How can a small protein grip a surface that mixes an exposed β-strand, greasy side chains and scattered charges? It must displace water while leaving polar groups with partners. The surface here belongs to NADH-quinone oxidoreductase subunit C from Eubacteriales, possibly just one domain of it. All structures and outcomes below are computed predictions, and none is a laboratory measurement.

Target: MRDGIIMEVGAGSLVPEVLMLKHEGYRLVQICATKTEKGYELTYSFGQAYKLVNLRLKLAPGAEVVSISDIYEPAFLYENEIHDLFGIKVRMMALDYEGNLYRIDQKNPFQ

Starting minibinder, 64 residues: DEDFYDILEFLSQLREEIKSGKKNPLLSVVNLFNSGGFTEEEKEEIKREFPELADDKNIRIFFR

The binder lays its first helix across the target's sheet and pairs its first strand with a target strand. Every replacement is in the binder, and each mutant is built on and compared with the reference, the best design so far.

Problem. In I7L+F62E, helix residue Ile7 grazes target Val29, and strand residue Phe62 rests against target Glu81. Is predicted binding tightened or loosened?

Solution. Seemingly neither, so the reference stays. Leu7 sits more snugly on target Val29, while Glu62 brings a like charge near target Glu81. The effects may cancel, or both may be small.

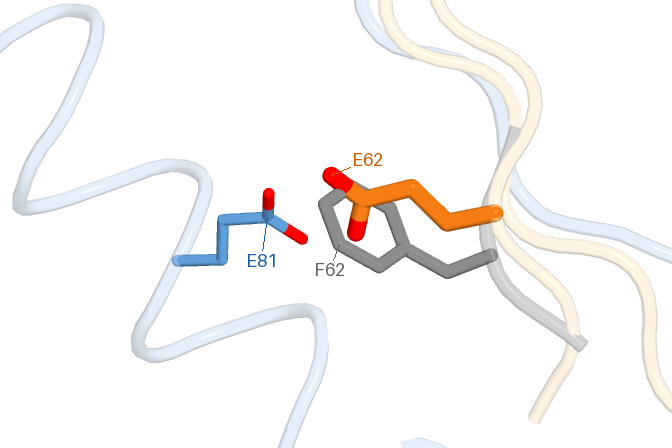
F62E beside target Glu81, with the old side chain gray, the new one orange and target residues blue. Only one of the repeated predictions is pictured each time, with dashes for its possible hydrogen bonds; the description keeps to bonds found in a majority of the models.

Problem. In N31F+F33Y, strand residue Asn31 touches target Tyr78 and hydrogen-bonds to Glu81, while loop residue Phe33 covers target Leu28 through Ile31, Pro74 and Ala75. Would ordering this mutant give a better predicted binder?

Solution. Yes, a better one, and it becomes the reference. Phe31 lies against target Tyr78, Glu81 and Ile82, and Tyr33 against target Leu28, Pro74 and Tyr78. Both keep their backbone hydrogen bonds. Covering this largely nonpolar patch probably outweighs the lost side-chain hydrogen bond, though neither replacement is tested alone.

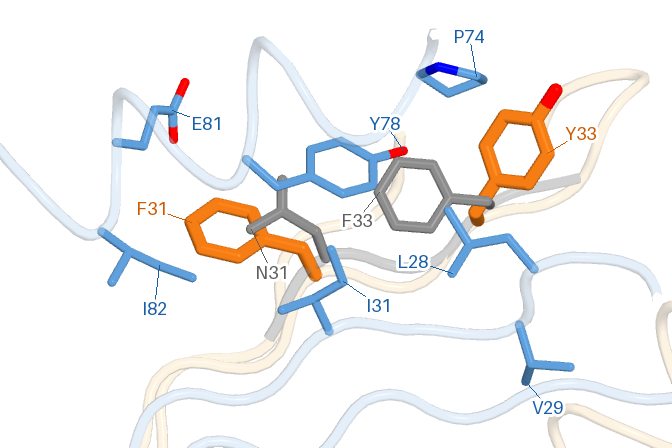
N31F+F33Y among target Leu28, Pro74, Tyr78, Glu81 and Ile82.

Problem. In E2L+Y33M, helix residue Glu2 forms a salt bridge with target Arg27, and Tyr33 contacts target Leu28, Pro74 and Tyr78. Is this a poorer predicted binder than the reference?

Solution. No, an equivalent one, and the reference stays. Leu2 only brushes the target, while Met33 nestles against target Leu28, Val29, Ile31 and Tyr78. Apparently this salt bridge is dispensable, and a flexible nonpolar chain can substitute for the ring.

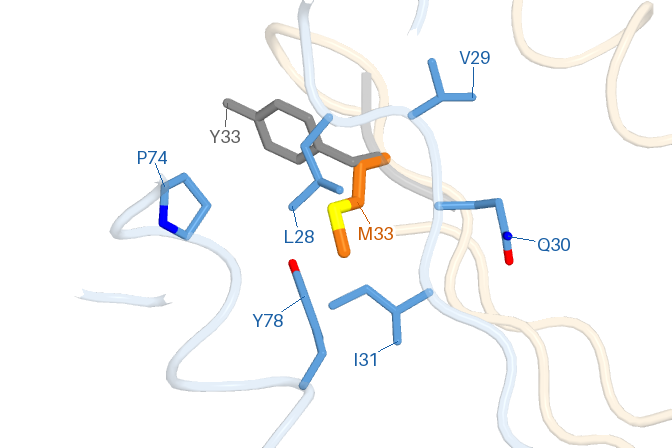
Y33M near target Leu28, Val29, Ile31 and Tyr78.

Problem. In N34V+S35I+R64S, loop residues Asn34 and Ser35 have no lasting target contact, while terminal Arg64 touches target Tyr78 and pairs with Glu81. Does modelled binding tighten or loosen?

Solution. It tightens, by the look of it, and this mutant becomes the reference. Val34 and Ile35 make no steady contact either, and Ser64 merely skims target Tyr78. These contacts do not explain the gain. The binder may settle differently, since its Ile7 now meets target Val29 and its Val30 meets target Gln30.

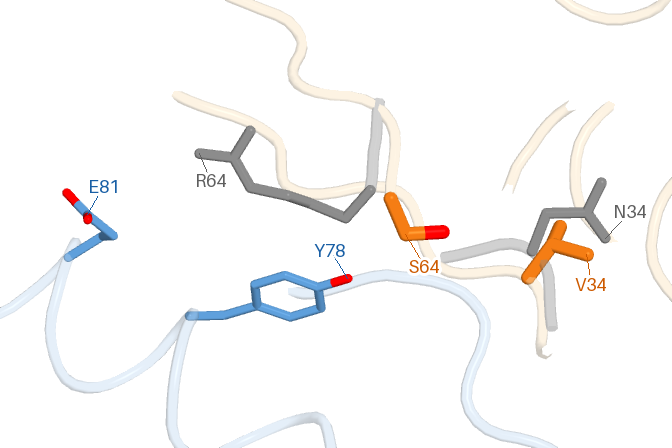
R64S and N34V, shown with target Tyr78 and Glu81.

Problem. In E2P+V30I+Y33G, Glu2 pairs with target Arg27, strand residue Val30 contacts target Gln30 and Cys32, and Tyr33 covers target Leu28, Pro74 and Tyr78. Would ordering it buy a better predicted binder?

Solution. No, a far worse one. Pro2 touches target Ala49 and Tyr50, Ile30 retains only target Cys32, and Gly33 keeps just its backbone bond to target Val29. Uncovering the nonpolar patch is a likely cost.

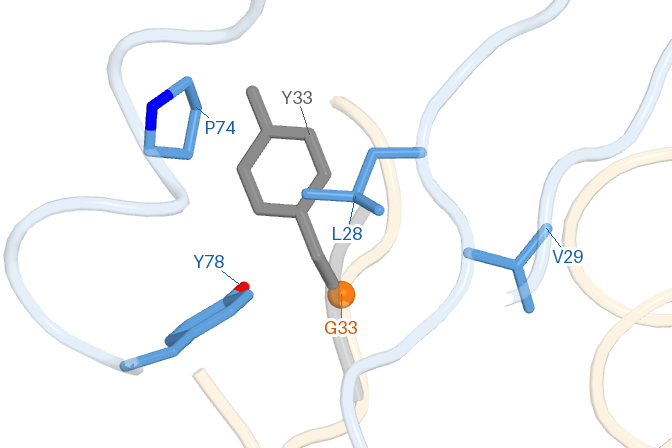
Y33G beside target Leu28, Val29, Pro74 and Tyr78.

Problem. E2P+Y33G removes the same salt bridge and ring but leaves binder Val30 alone. Is it computed to bind more poorly than the reference?

Solution. Yes, far more poorly, so the loss does not require V30I. Pro2 meets target Tyr50, and Gly33 again offers only backbone. Missing bulk and a floppier loop are plausible causes, but proline may contribute.

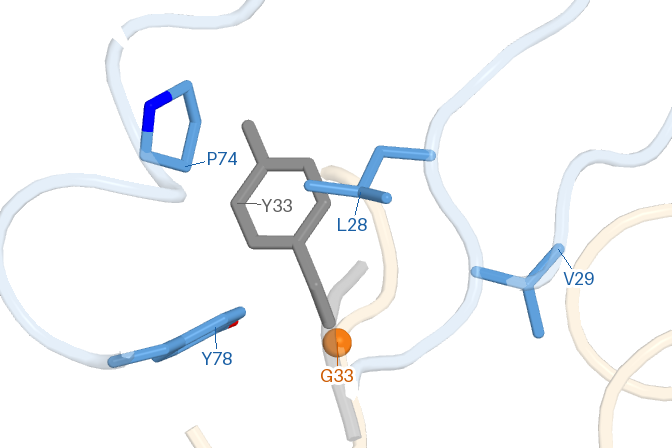
Y33G with target Leu28, Val29, Pro74 and Tyr78.

Problem. In E2P+D6L+I7L, Glu2 and Asp6 both pair with target Arg27, Asp6 also touches target Gly47, and Ile7 contacts target Val29. Is predicted binding tightened or loosened?

Solution. Loosened, it seems. Pro2 reaches target Ala49 and Tyr50, Leu6 spreads over target Gly47 and Tyr50 through Leu52, and Leu7 keeps the old contact. The added nonpolar contact probably cannot repay the lost charge pairing.

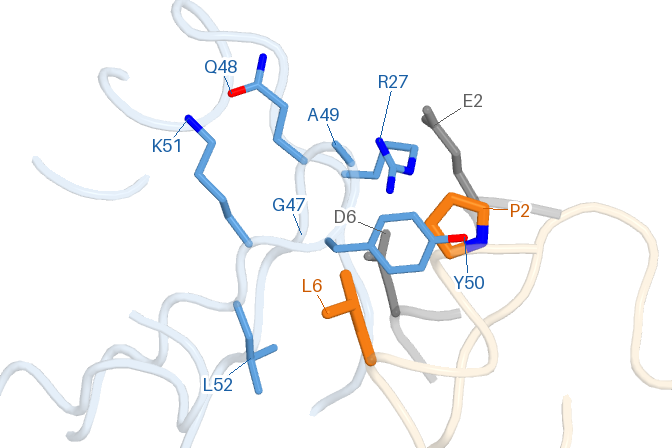
D6L and E2P near target Arg27, Gly47, Ala49, Tyr50 and Leu52.

Problem. In Q13I+Y33G, helix residue Gln13 hydrogen-bonds to target Asn54, and Tyr33 covers target Leu28, Pro74 and Tyr78. Would this order deliver a better predicted binder?

Solution. No, a worse one. Ile13 makes only glancing contacts, and Gly33 leaves the patch bare. Glycine here now accompanies a loss even without Pro2, strengthening the inference that position 33 needs a substantial side chain.

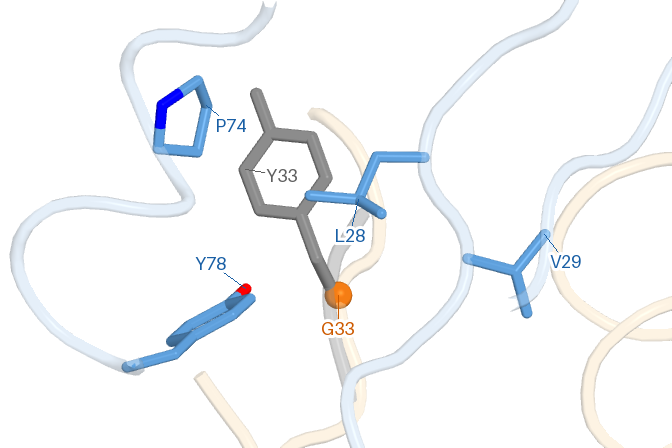
Y33G facing target Leu28, Val29, Pro74 and Tyr78.

Problem. In F10L+V30Y, helix residue Phe10 lies on target Val29, Gln30 and Leu52, and Val30 on target Gln30 and Cys32. Is the mutant a poorer predicted binder?

Solution. Yes, far poorer, and it cannot be placed reliably on the target. With no trustworthy contacts to read, one guess is that tyrosine crowds the paired strands while leucine covers less of the sheet.

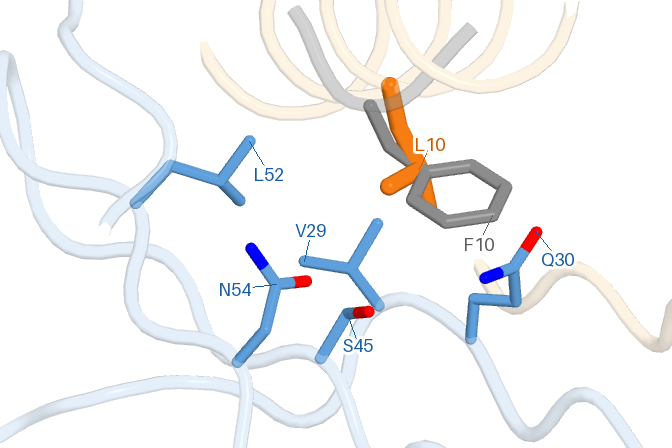
F10L with target Val29, Gln30, Ser45 and Leu52.

Problem. In D3Q+L32F, helix residue Asp3 forms a salt bridge with target Arg27, and strand residue Leu32 grazes target Val29, Gln30 and Tyr78. Does modelled binding tighten or loosen?

Solution. It appears to loosen greatly. Gln3 has no steady contact, while Phe32 presses on target Val29 and Gln30, and binder Ile7 loses target Val29. Lost charge pairing, crowding by the ring or both could be responsible.

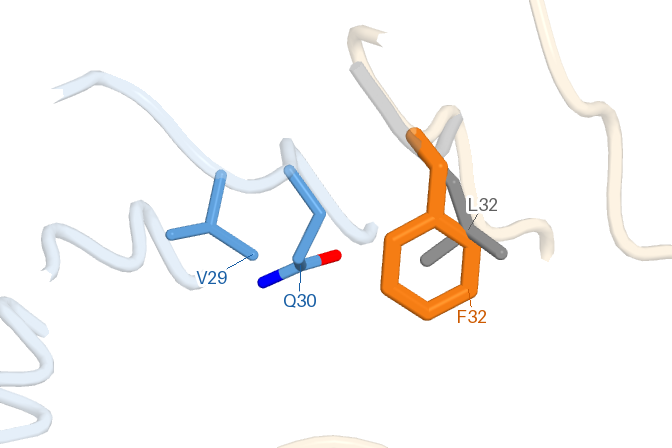
L32F beside target Val29 and Gln30.

Problem. In D6P+F10L, Asp6 contacts target Arg27 and Gly47, and Phe10 contacts target Val29, Gln30 and Leu52. Would ordering it improve on the reference's predicted binding?

Solution. No, it is a worse binder in the model. Pro6 touches target Gly47 but loses the salt bridge, and Leu10 trades target Val29 for Ser45. Proline may also strain the helix, since it lacks a backbone NH.

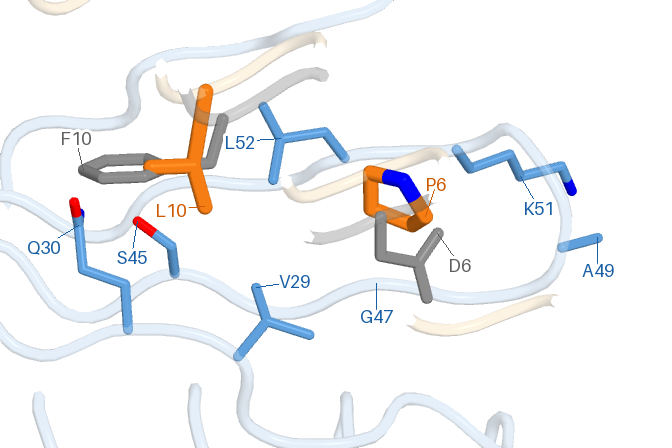
D6P+F10L near target Val29, Gln30, Ser45, Gly47 and Leu52.

Problem. In E2R+Q13M+S64D, Glu2 pairs with target Arg27, Gln13 bonds to target Asn54, and Ser64 skims target Tyr78. Is this a poorer predicted binder?

Solution. No, an equivalent one, so the reference stays. Arg2 and Asp64 hardly engage the target, while Met13 leans on target Ile6 and Asn54. Tolerance of a charge reversal again suggests that position 2 contributes little, and methionine's packing may offset the lost hydrogen bond.

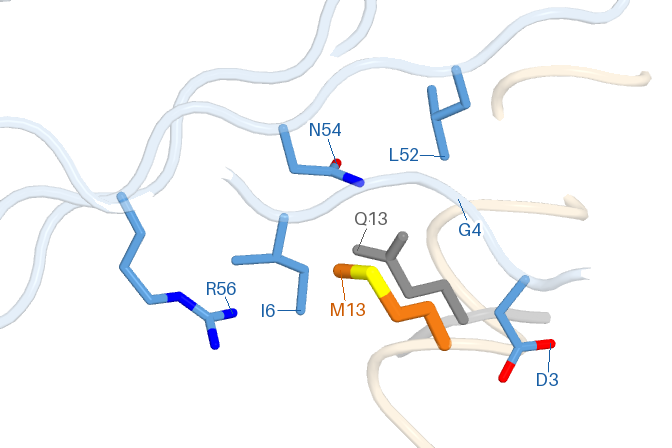
Q13M among target Gly4, Ile6, Leu52 and Asn54.

Problem. In D6Q+I7R+E16Q, Asp6 pairs with target Arg27, Ile7 rests on target Val29, and helix residue Glu16 has no lasting contact. Is predicted binding tightened or loosened?

Solution. Much loosened, by the look of it. Gln6 hydrogen-bonds to target Arg27 and the Ala49 backbone, Arg7 to the target's Val29 backbone, and Gln16 stays free. These bonds probably cannot make up for neutralizing an acid and adding positive charge near a target arginine.

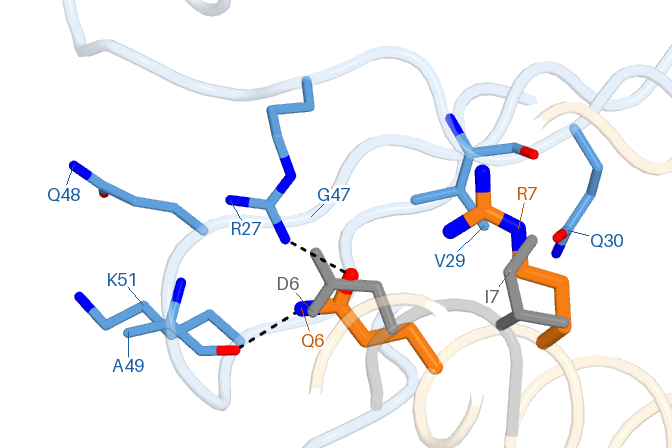
D6Q+I7R near target Arg27, Val29, Gly47 and Ala49.

Problem. In F10Y+E17W, Phe10 lies on target Val29, Gln30 and Leu52, and helix residue Glu17 pairs with target Arg56. Would ordering it yield a better predicted binder?

Solution. No, a far worse one, with no dependable bound arrangement. Burying a hydroxyl or exchanging a salt bridge for a bulky ring could each be costly, but the cause is unresolved.

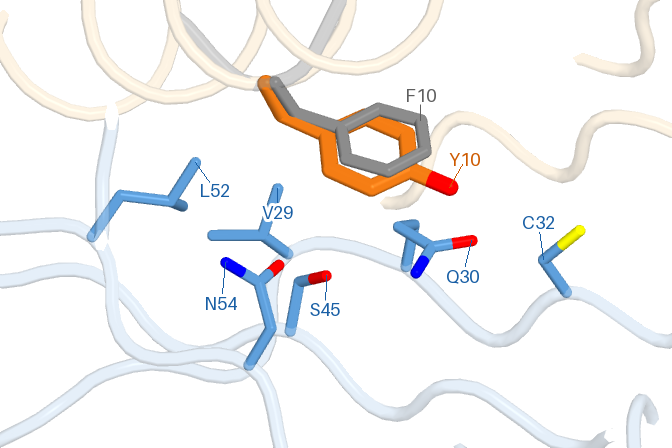
F10Y laid onto the reference's pose, with target Val29, Gln30 and Leu52.

Problem. In S28I+F31N+Y33M, strand residue Ser28 hydrogen-bonds to target Thr34, Phe31 covers target Tyr78, Glu81 and Ile82, and Tyr33 covers target Leu28, Pro74 and Tyr78. Is predicted binding poorer?

Solution. Yes, far poorer. Ile28 touches target Thr34 without the hydrogen bond, Asn31 keeps its backbone bond but rests only on target Tyr78, and Met33 preserves the tyrosine's contacts. Since Met33 is tolerated earlier, suspicion falls on the other replacements.

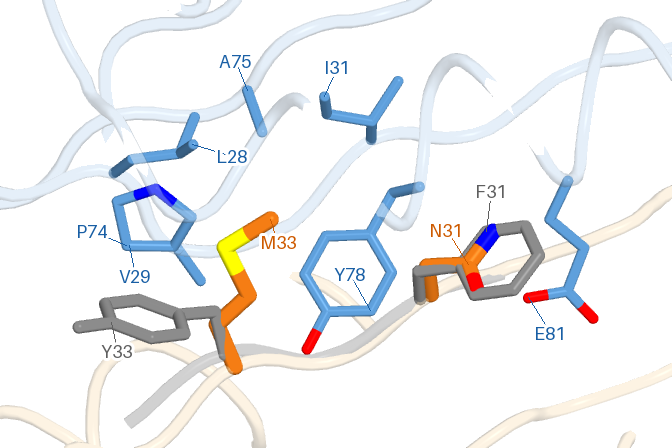
F31N+Y33M with target Leu28, Ile31, Pro74, Tyr78 and Glu81.

Problem. In D3Y+S28W+V29Y, Asp3 pairs with target Arg27, Ser28 bonds to target Thr34, and binder Val29 bonds to the target's Ala33 backbone while touching its Leu85 and Phe86. Does modelled binding tighten or loosen?

Solution. It seems to loosen drastically, leaving the binder's placement uncertain. Large neighboring rings may obstruct strand pairing, and the acid at position 3 is gone too.

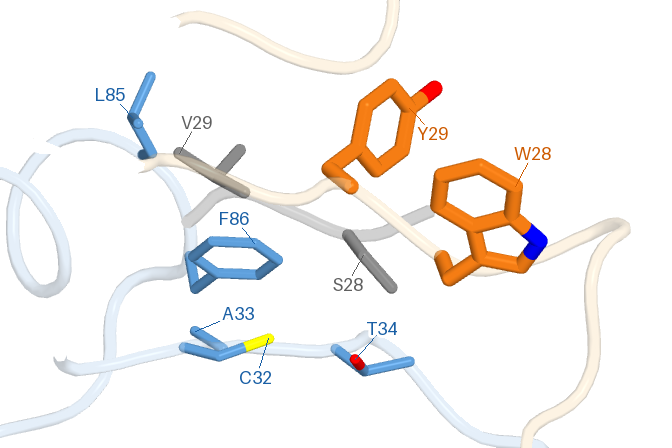
V29Y and S28W laid onto the reference's pose, near target Ala33, Thr34, Leu85 and Phe86.

Problem. In F10M+E17D+F31A, Phe10 lies on the target's sheet, Glu17 pairs with target Arg56, and Phe31 covers target Tyr78, Glu81 and Ile82. Would ordering it secure a better predicted binder?

Solution. No, a far worse one, for which no convincing complex emerges. Removing both rings plausibly weakens separate anchors, and aspartate may be too short for the salt bridge.

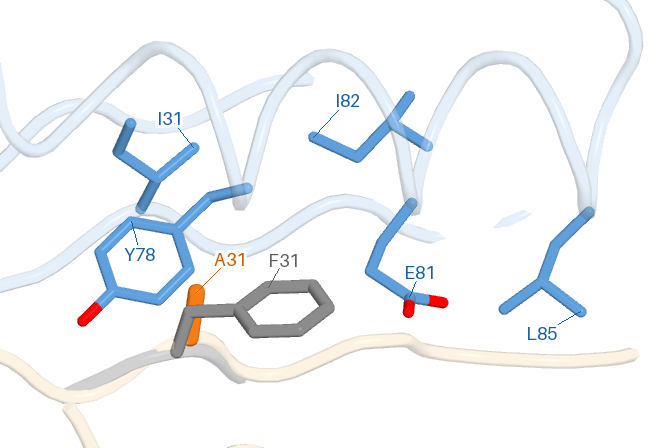
F31A beside target Ile31, Tyr78, Glu81 and Ile82.

Problem. In Y5W+F31L, helix residue Tyr5 rests on target Tyr50, and Phe31 on target Tyr78, Glu81 and Ile82. Is this a poorer predicted binder?

Solution. Yes, far poorer, although Trp5 and Leu31 keep the same partners. Elsewhere, binder Asp6, Phe10 and Val30 lose contact with target Gly47, Leu52 and Gln30, respectively. Leucine may fill its space less well, or tryptophan may shift the helix.

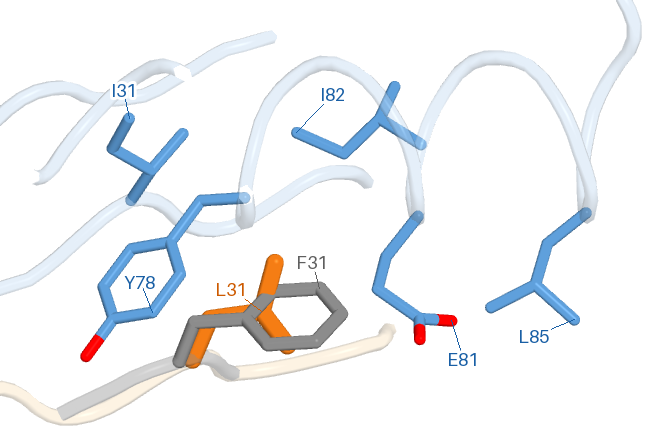
F31L among target Ile31, Tyr78, Glu81 and Ile82.

The best design carries N31F+F33Y and N34V+S35I+R64S. It is predicted to bind far better than the start, with a confidently modelled interface.

Final sequence: DEDFYDILEFLSQLREEIKSGKKNPLLSVVFLYVIGGFTEEEKEEIKREFPELADDKNIRIFFS

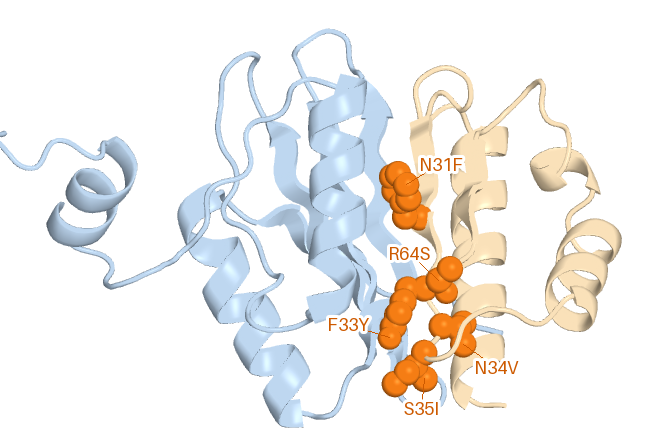
The final complex, with the target pale blue, the binder pale orange and side chains that differ from the start as orange spheres.

What does this target want? Because replacements come in groups, preferences at single positions remain inferences. The predictions favor a binder strand paired with the target's backbone from Val29 to Lys35, with compact side chains at binder positions 28 to 30: serine for target Thr34, then valines for target Leu85, Phe86 and Cys32. They favor phenylalanine at binder position 31 against target Tyr78 and Ile82, and tyrosine or methionine at position 33 over target Leu28 and Tyr78.

On the binder's helix, they favor Phe10 against the target's sheet, an aliphatic residue at position 7, and Asp3 and Asp6 facing target Arg27. Glu17 opposite target Arg56 is worth keeping on thinner evidence, while binder positions 2, 13 and 64 allow some variety. The predictions discourage glycine at 33, smaller residues at 31, large rings along 28 to 30, and giving up the acids at 3 and 6, even for new contacts.